# Minibinder variants against the Clostridium dimeric dUTPase

The target is a dimeric dUTPase from Clostridium, a member of the all-alpha NTP pyrophosphatase (MazG) superfamily.

Target sequence: MHIAKLFEIESKSDNKLFIDNSLSEYKIIARKHVQLHIALSDLASETKCYQYWIGKQKKLNADAILDKYIYCLKHIISLGLYNSYNDIDEIEIEPSEYCLSDQFLNLYIDINDLVISPSKDHFITLIEDYLSLGISLGFTEELITDSFSNCKKQLAL

Starting design, a 66-residue minibinder: GPNDALFTPEGLRRILAAVESGEIRYDIAGRKEIHRLKNFAKRRKLSPEAQAVFEQILAAYRAISQ

This is the structural model for those sequences.
């Protein structure tokens, strides 16, 4: 996938008017991480993959899953731009060896790794794991790229 | 970068010892440690010695993961 295209699309987003300039840089980064956790959790909620009990058959909302997947991806790309991790041109997406619930667990840890030990290694691991999740959800690279390009939602940060 | 020291033969031997001693176990934390190591390795050119230790880590972890 041409990840550089996603960085370019997001870099043109105008969200400066909504930033609370009274916040320190550390508080802004902390809130970006909280918002990323929320976006990822909203996606996890739509997949129902966390259910470990026997229950009624669940019908998933594919459009809601795609919308929340793309929204979370925009937050990841925005975080990469903010931290200057945007010198990545292309990522080869590999199918995950993990089930969905394990993939979400890995992603929560990937996000926290960036808090505790910020590095390009941790950012690339996060975005690689997140793109692999997209394949597990049944999305193609073309659908992800097109949906990202057409997303109208603005990020406040 | 800050993770390059992990991929010297000495760094990888410490990880292998942790798997063999049971410090790294087949649990959520251990799986994530090994997954993280695999992801970081993709972006590095390992010496032949480091590559051999890296493969030993993966084999040792598979052995305890059943």
């Amino acid at each position: 996938m041409h990840i550089a295209k996603l960085f370019e699309i997001e870099s043109k987003s105008d969200n400066k008017l909504f930033i609370d300039n009274s916040l320190s840089e550390y508080k802004i980064i902390a809130r970006k991480h909280v918002q990323l956790h929320i976006a990822l959790s909203d996606l996890a909620s739509e997949t129902k993959c966390y259910q470990y009990w026997i229950g009624k058959q669940k019908k998933l909302n594919a459009d809601a899953i795609l919308d929340k997947y793309i929204y979370c991806l925009k937050h990841i790309i925005s975080l990469g731009l903010y931290n200057s991790y945007n010198d990545i041109d292309e990522i080869e997406i590999e199918p995950s060896e993990y089930c969905l619930s394990d993939q979400f667990l890995n992603l929560y840890i990937d996000i926290n790794d960036l808090v505790i030990s910020p590095s390009k290694d941790h950012f690339i691991t996060l975005i690689e794991d997140y793109l692999s999740l997209g394949i597990s959800l049944g999305f193609t690279e073309e659908l992800i790229t097109d949906s990202f390009s057409n997303c109208k939602k603005q990020l406040a940060l | 970068g800050p993770n390059d020291a992990l991929f010297t033969p000495e760094g990888l031997r410490r990880i292998l010892a942790a798997v063999e001693s049971g410090e790294i176990r087949y649990d959520i934390a251990g799986r994530k440690e090994i997954h993280r190591l695999k992801n970081f390795a993709k972006r590095r050119k390992l010496s032949p010695e480091a590559q051999a230790v890296f493969e030993q880590i993966l084999a040792a972890y598979r052995a305890i993961s059943q």

All structures and binding outcomes on this page come from computation; none has been measured in a laboratory.

## N39R

With N39R, the predicted association of this binder with the target seems to hold at about the same level. Residue 39 is on the binder's third helix, where Asn39 rests against target Thr125. Arg39 keeps that contact and adds salt bridges to Glu128 and Asp129 of the target, plus a hydrogen bond to its Ser132. A positive side chain suits this acidic stretch, yet the extra contacts bring no predicted gain, and they don't explain why. The swap is not carried forward, so the starting design is still the best design so far.

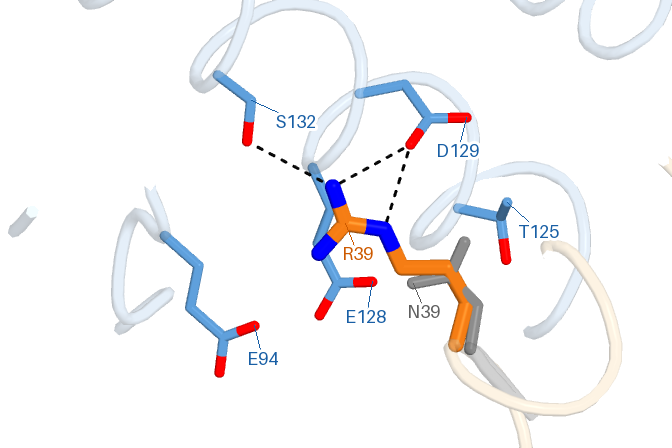
Close-up of N39R, with the old side chain in gray, the new one in orange and target residues Glu94, Thr125, Glu128, Asp129 and Ser132 in blue. These views use one predicted model apiece and draw its polar contacts as dashes; the text goes by what most predictions agree on, which may be fewer bonds.

## N3P/I28K/R31Y/F40L

Introducing N3P, I28K, R31Y and F40L together into the binder is predicted to decrease its affinity for the target by a large margin. In the best design so far, binder Asn3 hydrogen-bonds to target Asp121, Ile28 sits against Leu105, Arg31 packs on Tyr98 and forms a salt bridge with Asp102, and Phe40 covers Asp121 and His122. The model places none of the four replacements with confidence. One likely factor is that the set gives up an oily contact at 28 and a charge pairing at 31, but the swaps come together and the blame can't be divided. The variant is dropped.

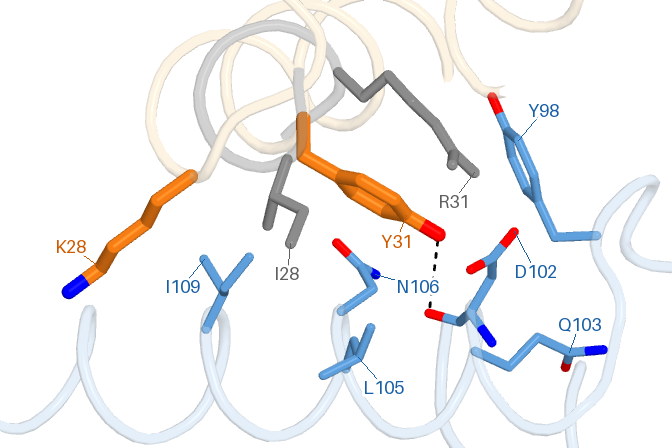
Close-up of R31Y and I28K, with target residues Tyr98, Asp102, Gln103, Leu105, Asn106 and Ile109.

## R43M

Affinity of the binder for the target following R43M, with the best design so far as reference, is predicted to decrease. Binder Arg43, near the end of helix 3, has salt bridges to target Asp121 and Glu128, hydrogen bonds to Thr125 and to the backbone of Asp121, and a packing contact with Ile124. Met43 still lies against Asp121 and Ile124 but makes none of the polar contacts. Binder Lys42 also loses its salt bridge with Glu128, while Asn39 gains a hydrogen bond to Asp129. The probable reason is charge: methionine has none to offer two acids. The starting design stays in place.

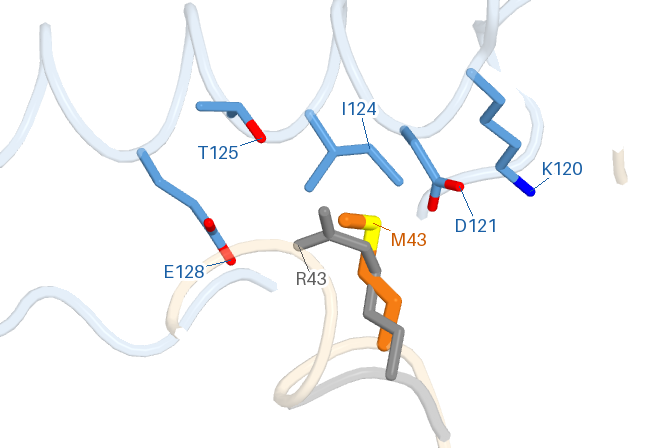
Close-up of R43M, with target residues Lys120, Asp121, Ile124, Thr125 and Glu128.

## F40H

With F40H, the association of this binder with the target seems to deteriorate badly in the prediction. Phe40 on helix 3 packs on Asp121 and His122 of the target. The model can't settle on a position for His40. Histidine is also aromatic, but it is smaller and more polar, so it probably offers less oily surface here. The swap is not kept.

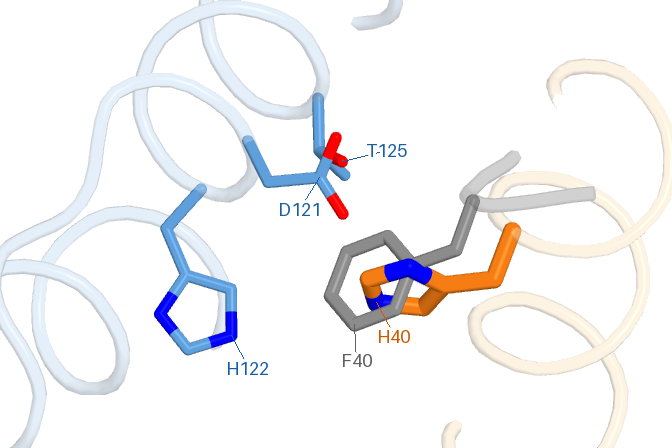
Close-up of F40H, with target residues Asp121, His122 and Thr125.

## H35R

Introducing H35R into the binder is predicted to decrease its affinity for the target. Binder His35, in the middle of helix 3, packs on target Tyr98 and Asp129 and hydrogen-bonds to Asp129. Arg35 might look attractive beside an acid, yet its placement in the model is uncertain. Arginine is longer and bulkier, and may not fit the space that histidine fills. The best design so far keeps His35.

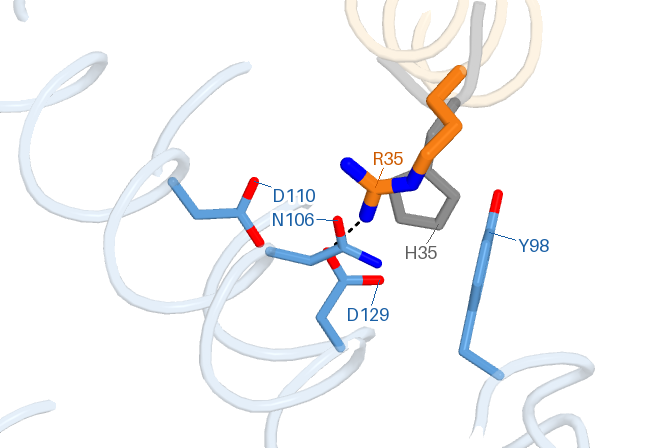
Close-up of H35R, with target residues Tyr98, Asn106, Asp110 and Asp129.

## R36D

Affinity of the binder for the target following R36D, with the best design so far as reference, is predicted to increase. Arg36, on helix 3, forms a salt bridge with target Asp113. Asp36 gives that up and puts a negative charge close to target Asp110 and Asp113, which on charge alone should be unfavorable.

The neighbors shift as well. Binder Arg31 gains a hydrogen bond to target Asn106, and Lys32 trades its salt bridge with Asp129 for one with Asp113. Arg43 loses its hydrogen bonds to Thr125 and the backbone of Asp121. These contacts don't clearly account for the gain. R36D is carried forward, and the design containing it becomes the best design so far.

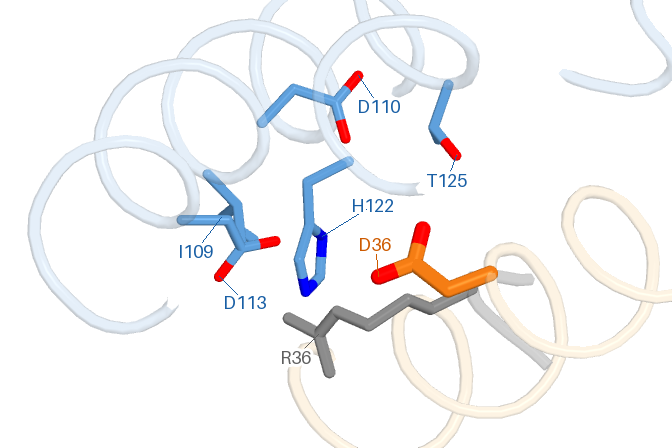
Close-up of R36D, with target residues Ile109, Asp110, Asp113, His122 and Thr125.

## K32H/N39Y/F40S/R44N

With K32H, N39Y, F40S and R44N together, the association of this binder with the target seems, in the prediction, to deteriorate severely. Before the swaps, binder Lys32 packs on target Asn106 and Ile109 and pairs with Asp110 and Asp113. Asn39 touches Thr125 and hydrogen-bonds to it and to Glu128, Phe40 covers Asp121 and His122, and Arg44, in the loop after helix 3, pairs with Asp121. None of the new side chains has a reliable position. Losing the charge of Arg44 and the oily ring of Phe40 may both contribute, but the variant can't separate them. Nothing from it is kept.

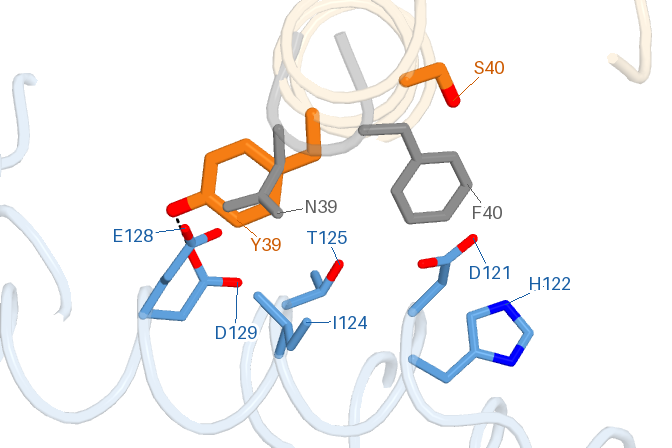
Close-up of N39Y and F40S, with target residues Asp121, His122, Ile124, Thr125, Glu128 and Asp129.

## I28E/K32E/K38R/R43Y

Introducing I28E, K32E, K38R and R43Y into the binder is predicted to decrease its affinity for the target greatly. The old side chains are Ile28 against target Leu105, Lys32 paired with Asp110 and Asp113, Lys38 paired with Glu97, and Arg43 resting on Ile124. The model is unsure where any of the four new ones go. Glu32 would face target acids with a like charge, and Glu28 would set a charge beside a leucine, so both are plausible culprits. K38R preserves the charge, but its own effect is hidden in the group. The R36D design remains the reference.

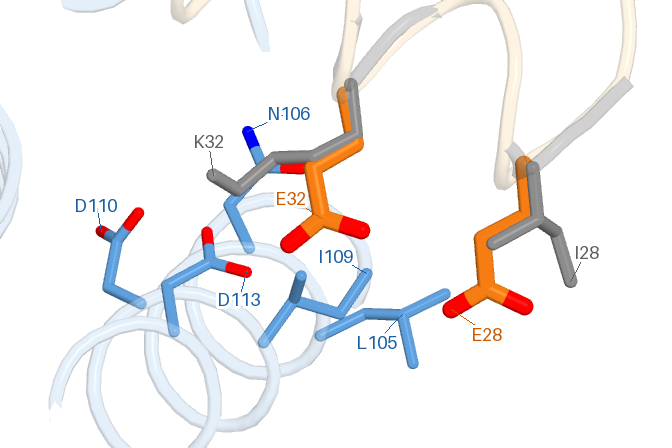
Close-up of K32E and I28E, with the variant laid onto the earlier design's pose, and target residues Leu105, Asn106, Ile109, Asp110 and Asp113.

## F40M

Affinity of the binder for the target following F40M, with the best design so far as reference, is predicted to decrease sharply. Phe40 again packs on target Asp121 and His122, and Met40 has no dependable placement. Methionine is oily but not aromatic, so oiliness alone seems not to be enough at this position in this version of the binder. Phe40 stays.

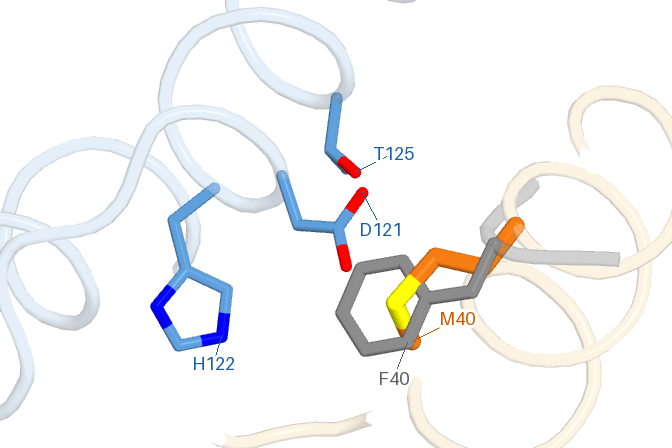
Close-up of F40M, with target residues Asp121, His122 and Thr125.

## N39R, on the R36D design

With N39R, now made alongside Asp36, the association of this binder with the target seems to improve greatly in the prediction. Asn39 packs on target Thr125 and hydrogen-bonds to Thr125 and Glu128. Arg39 packs on both, forms salt bridges with Glu128 and Asp129, and hydrogen-bonds to Ser132.

Binder Arg43 regains its hydrogen bonds to Thr125 and the backbone of Asp121, while Arg31 loses the one to Asn106 and Asp36 comes close to Asp129. Arginine's positive charge probably suits the two acids. The same swap made no predicted difference on the starting design, so its value seems to depend on the residue at 36. N39R is carried forward together with R36D.

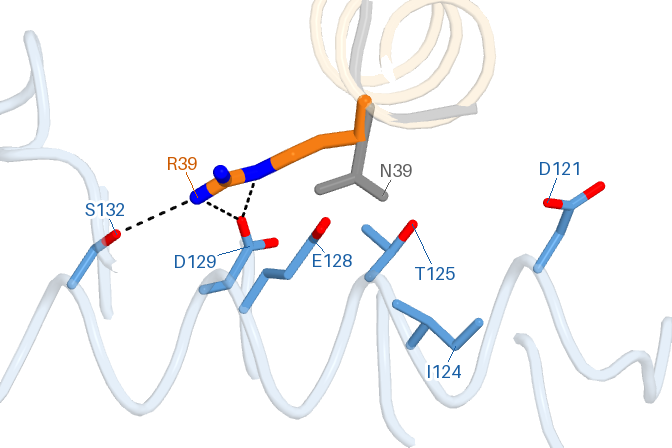
Close-up of N39R on the R36D design, with target residues Asp121, Ile124, Thr125, Glu128, Asp129 and Ser132.

## R39H

Introducing R39H into the binder is predicted to decrease its affinity for the target by a wide margin. His39 still packs on target Thr125 and Glu128 and hydrogen-bonds to Glu128 and Asp129, but the salt bridges to those acids and the hydrogen bond to Ser132 are gone. Elsewhere, Arg31 recovers its hydrogen bond to Asn106. Histidine is shorter than arginine and largely uncharged at neutral pH, which probably makes it a weaker partner for two acids. Arg39 stays.

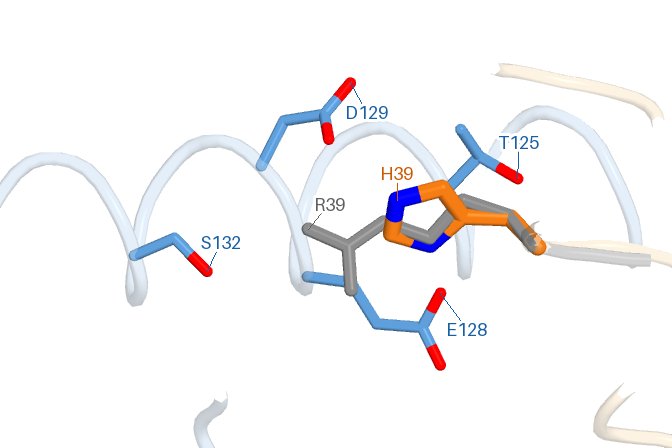
Close-up of R39H, with target residues Thr125, Glu128, Asp129 and Ser132.

## N3Y/K32R/D36P/R43L

Affinity of the binder for the target following N3Y, K32R, D36P and R43L, with the best design so far as reference, is predicted to decrease heavily. The swaps replace Asn3, which hydrogen-bonds to target Asp121; Lys32, which pairs with Asp110 and Asp113; Asp36, which lies near Asp110, Asp113 and Asp129; and Arg43, with its salt bridges to Asp121 and Glu128. The new side chains all lack a trustworthy position. Proline in the middle of a helix commonly disrupts it, so D36P is a reasonable suspect, though the loss of charge at 43 could matter too. The variant is set aside.

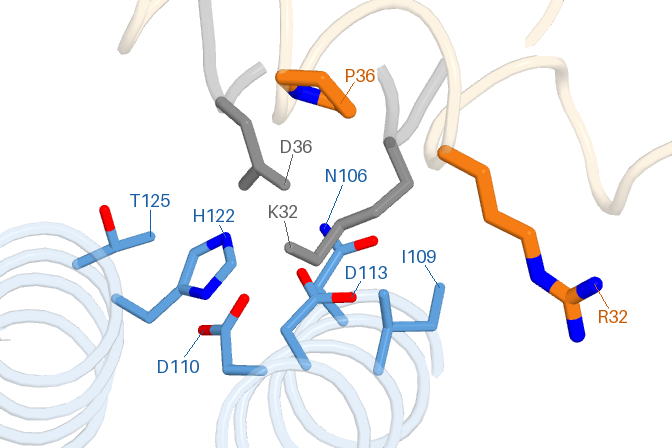
Close-up of K32R and D36P, with target residues Asn106, Ile109, Asp110, Asp113, His122 and Thr125.

## G1S/N3H/K32H/F40M

With G1S, N3H, K32H and F40M together, the association of this binder with the target seems to improve in the prediction. At the start of the chain, Gly1 has no lasting contact, whereas Ser1 hydrogen-bonds to target Asp121. Asn3 also hydrogen-bonds to Asp121; His3 instead bonds to Ser119 and packs on Ser119, Asp121 and His122.

On helix 3, His32 keeps Lys32's packing on Asn106 and Ile109 but replaces two salt bridges with one hydrogen bond to Asp110. Met40 keeps Phe40's contact with Asp121 but not the one with His122. Binder Asp36 gains hydrogen bonds to His122 and Thr125 and moves away from Asp110 and Asp129, while Asp4 comes close to Asp121.

The new polar contacts may help, but no single swap can be credited. F40M is predicted to do harm when made alone on the R36D design, so its effect appears to depend on its surroundings. All four swaps are carried forward with R36D and N39R.

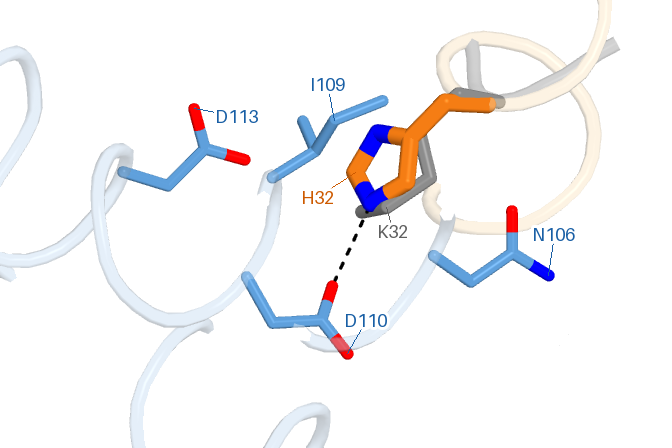
Close-up of K32H, with target residues Asn106, Ile109, Asp110 and Asp113.

## R39V

Introducing R39V into the binder is predicted to decrease its affinity for the target drastically. Arg39 has salt bridges to target Glu128 and Asp129, hydrogen bonds to Ser132 and the backbone of Glu128, and packing on Thr125 and Glu128. Val39 is not confidently positioned. Valine is short and uncharged, so it probably can't stand in for arginine beside these acids. The best design so far is unchanged.

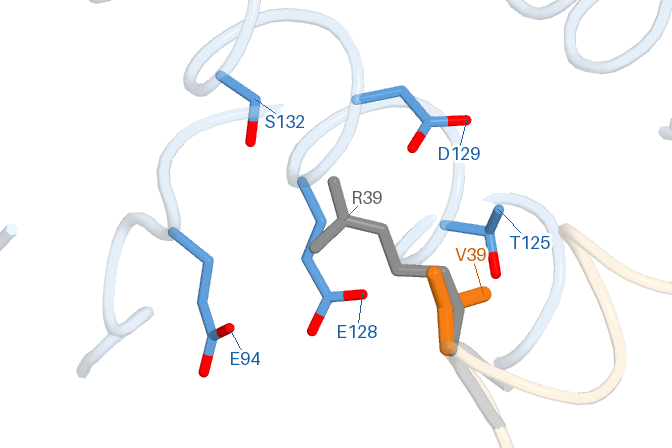
Close-up of R39V, with the variant laid onto the earlier design's pose, and target residues Glu94, Thr125, Glu128, Asp129 and Ser132.

## H32I

Affinity of the binder for the target following H32I, with the best design so far as reference, is predicted to decrease strongly. His32 packs on target Asn106 and Ile109 and hydrogen-bonds to Asp110. Ile32 keeps only the contact with Ile109. Binder Asp36 loses its hydrogen bonds to His122 and Thr125 and again lies near Asp110 and Asp129, and His3 no longer packs on Ser119, although Met40 now reaches His122. Isoleucine's side chain can't hydrogen-bond, which likely makes it a poor neighbor for Asp110. His32 stays.

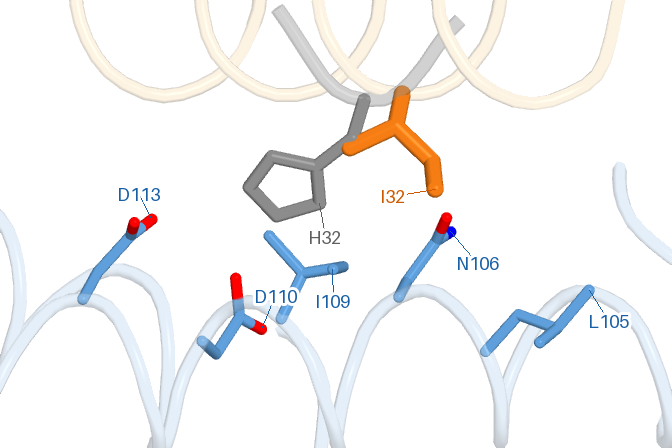
Close-up of H32I, with target residues Leu105, Asn106, Ile109, Asp110 and Asp113.

## P2R/I28F/K38E/K42R

With P2R, I28F, K38E and K42R together, the association of this binder with the target seems to deteriorate markedly in the prediction. Pro2 packs on target Ser119; Arg2 turns to Ser117 instead, with hydrogen bonds there and to the backbone of Pro118. Phe28 keeps Ile28's contact with Leu105 and extends it to Asn106 and Ile109.

The other two lose ground. Lys38 has a salt bridge with target Glu97, and Glu38 has no stable partner. Lys42 packs on Glu94 and pairs with it, while Arg42 makes only slight contact. Putting a negative charge at 38 near Glu97 is a likely drawback, but the four effects can't be separated. The variant is not kept.

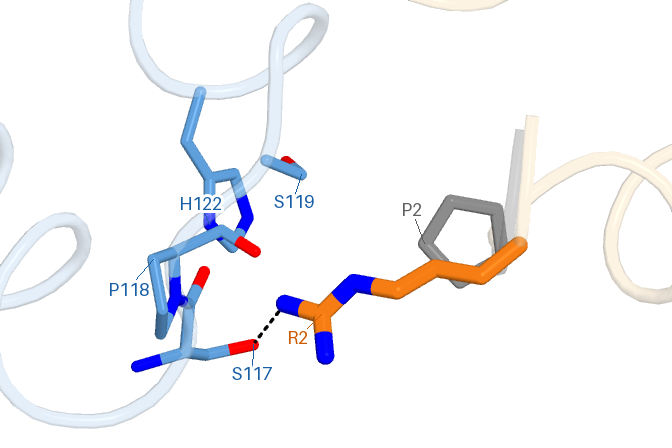
Close-up of P2R, with target residues Ser117, Pro118, Ser119 and His122.

## R44K

Introducing R44K into the binder is predicted to decrease its affinity for the target by a large amount. Lys44 keeps the positive charge and the salt bridge that Arg44 has with target Asp121. The visible differences lie elsewhere: Pro2 and His3 lose their packing on Ser119, while His32 gains a hydrogen bond to the backbone of Asn106 and Met40 touches His122. These changes don't convincingly explain so large a drop. Arg44 stays.

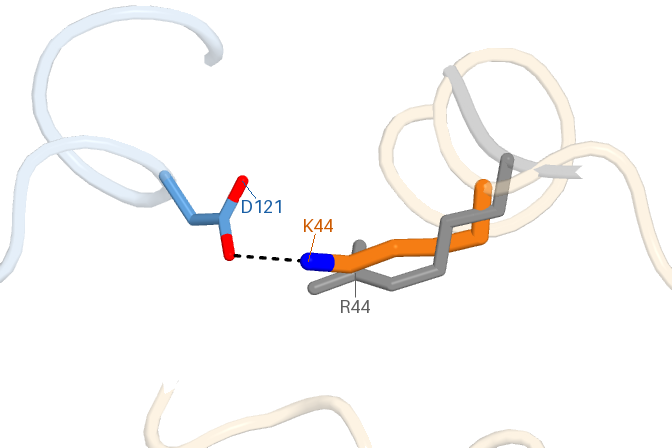
Close-up of R44K, with target residue Asp121.

## R43Y

Affinity of the binder for the target following R43Y, with the best design so far as reference, is predicted to decrease by a wide margin. Tyr43 still packs on target Ile124 and Glu128 and adds a hydrogen bond to Glu128. It loses Arg43's salt bridges to Asp121 and Glu128 and its hydrogen bonds to Thr125 and the backbone of Asp121.

Binder Lys42 picks up a salt bridge with Glu128 and a hydrogen bond to the backbone of Glu92, but His3 loses its packing on Ser119 and Arg39 its hydrogen bond to the backbone of Glu128. As with R43M, the missing positive charge is the likeliest reason. Arg43 stays.

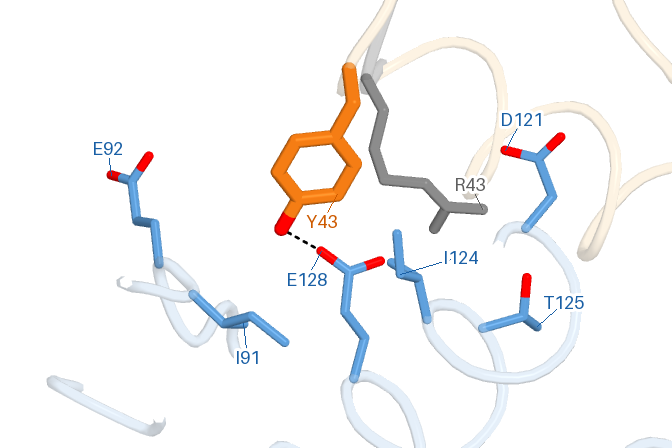
Close-up of R43Y, with target residues Ile91, Glu92, Asp121, Ile124, Thr125 and Glu128.

## The overall best design

The best design overall carries G1S/N3H/K32H/R36D/N39R/F40M, and its affinity is predicted to be far better than that of the starting design.

Final sequence: SPHDALFTPEGLRRILAAVESGEIRYDIAGRHEIHDLKRMAKRRKLSPEAQAVFEQILAAYRAISQ

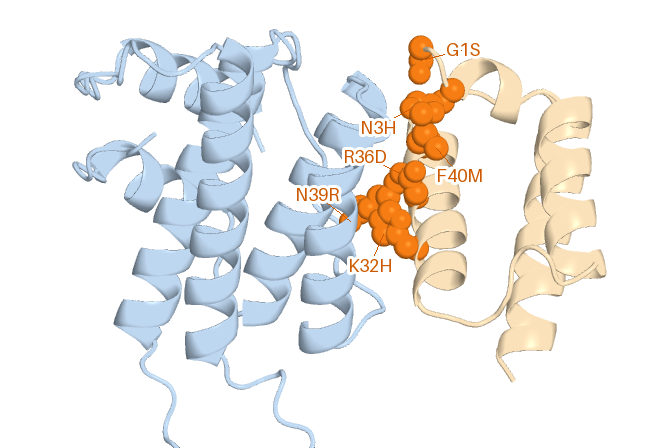
The whole final complex, with the target in pale blue, the binder in pale orange and the side chains that differ from the start as orange spheres.

## What this target wants from a binder

The predictions favor a third helix that meets the target's acidic surface with well-placed positive side chains. Arginine at 43 is the most consistent case: methionine and tyrosine are each predicted to be worse there, and leucine fails within a group. Arginine at 39 is favored once aspartate is at 36, where histidine and valine both fall far short. At 44, arginine is preferred even to lysine, for reasons the contacts don't show.

Positive charge is not wanted everywhere. Position 36 favors aspartate over arginine despite the acids nearby, and position 35 favors histidine over arginine. Position 32 suits a side chain that can both pack and make a polar contact with target Asp110. Lysine and histidine both appear there in successful designs, while isoleucine is predicted to be much worse.

Position 40 depends on context. Phenylalanine is favored over histidine and methionine in the earlier designs, yet methionine belongs to the best one. Isoleucine at 28, against Leu105, and the positive residues at 31, 38 and 42 look useful from their contacts, but they were changed only in groups, so their separate worth is unproven. The same holds for serine at 1 and histidine at 3.

The predictions advise against removing charge at 39 or 43, and against an oily side chain at 32. Acids at 28, 32 or 38 and proline at 36 are also doubtful, though they appear only in grouped swaps. It also pays to retest a swap after its neighbors change, as N39R and F40M both show.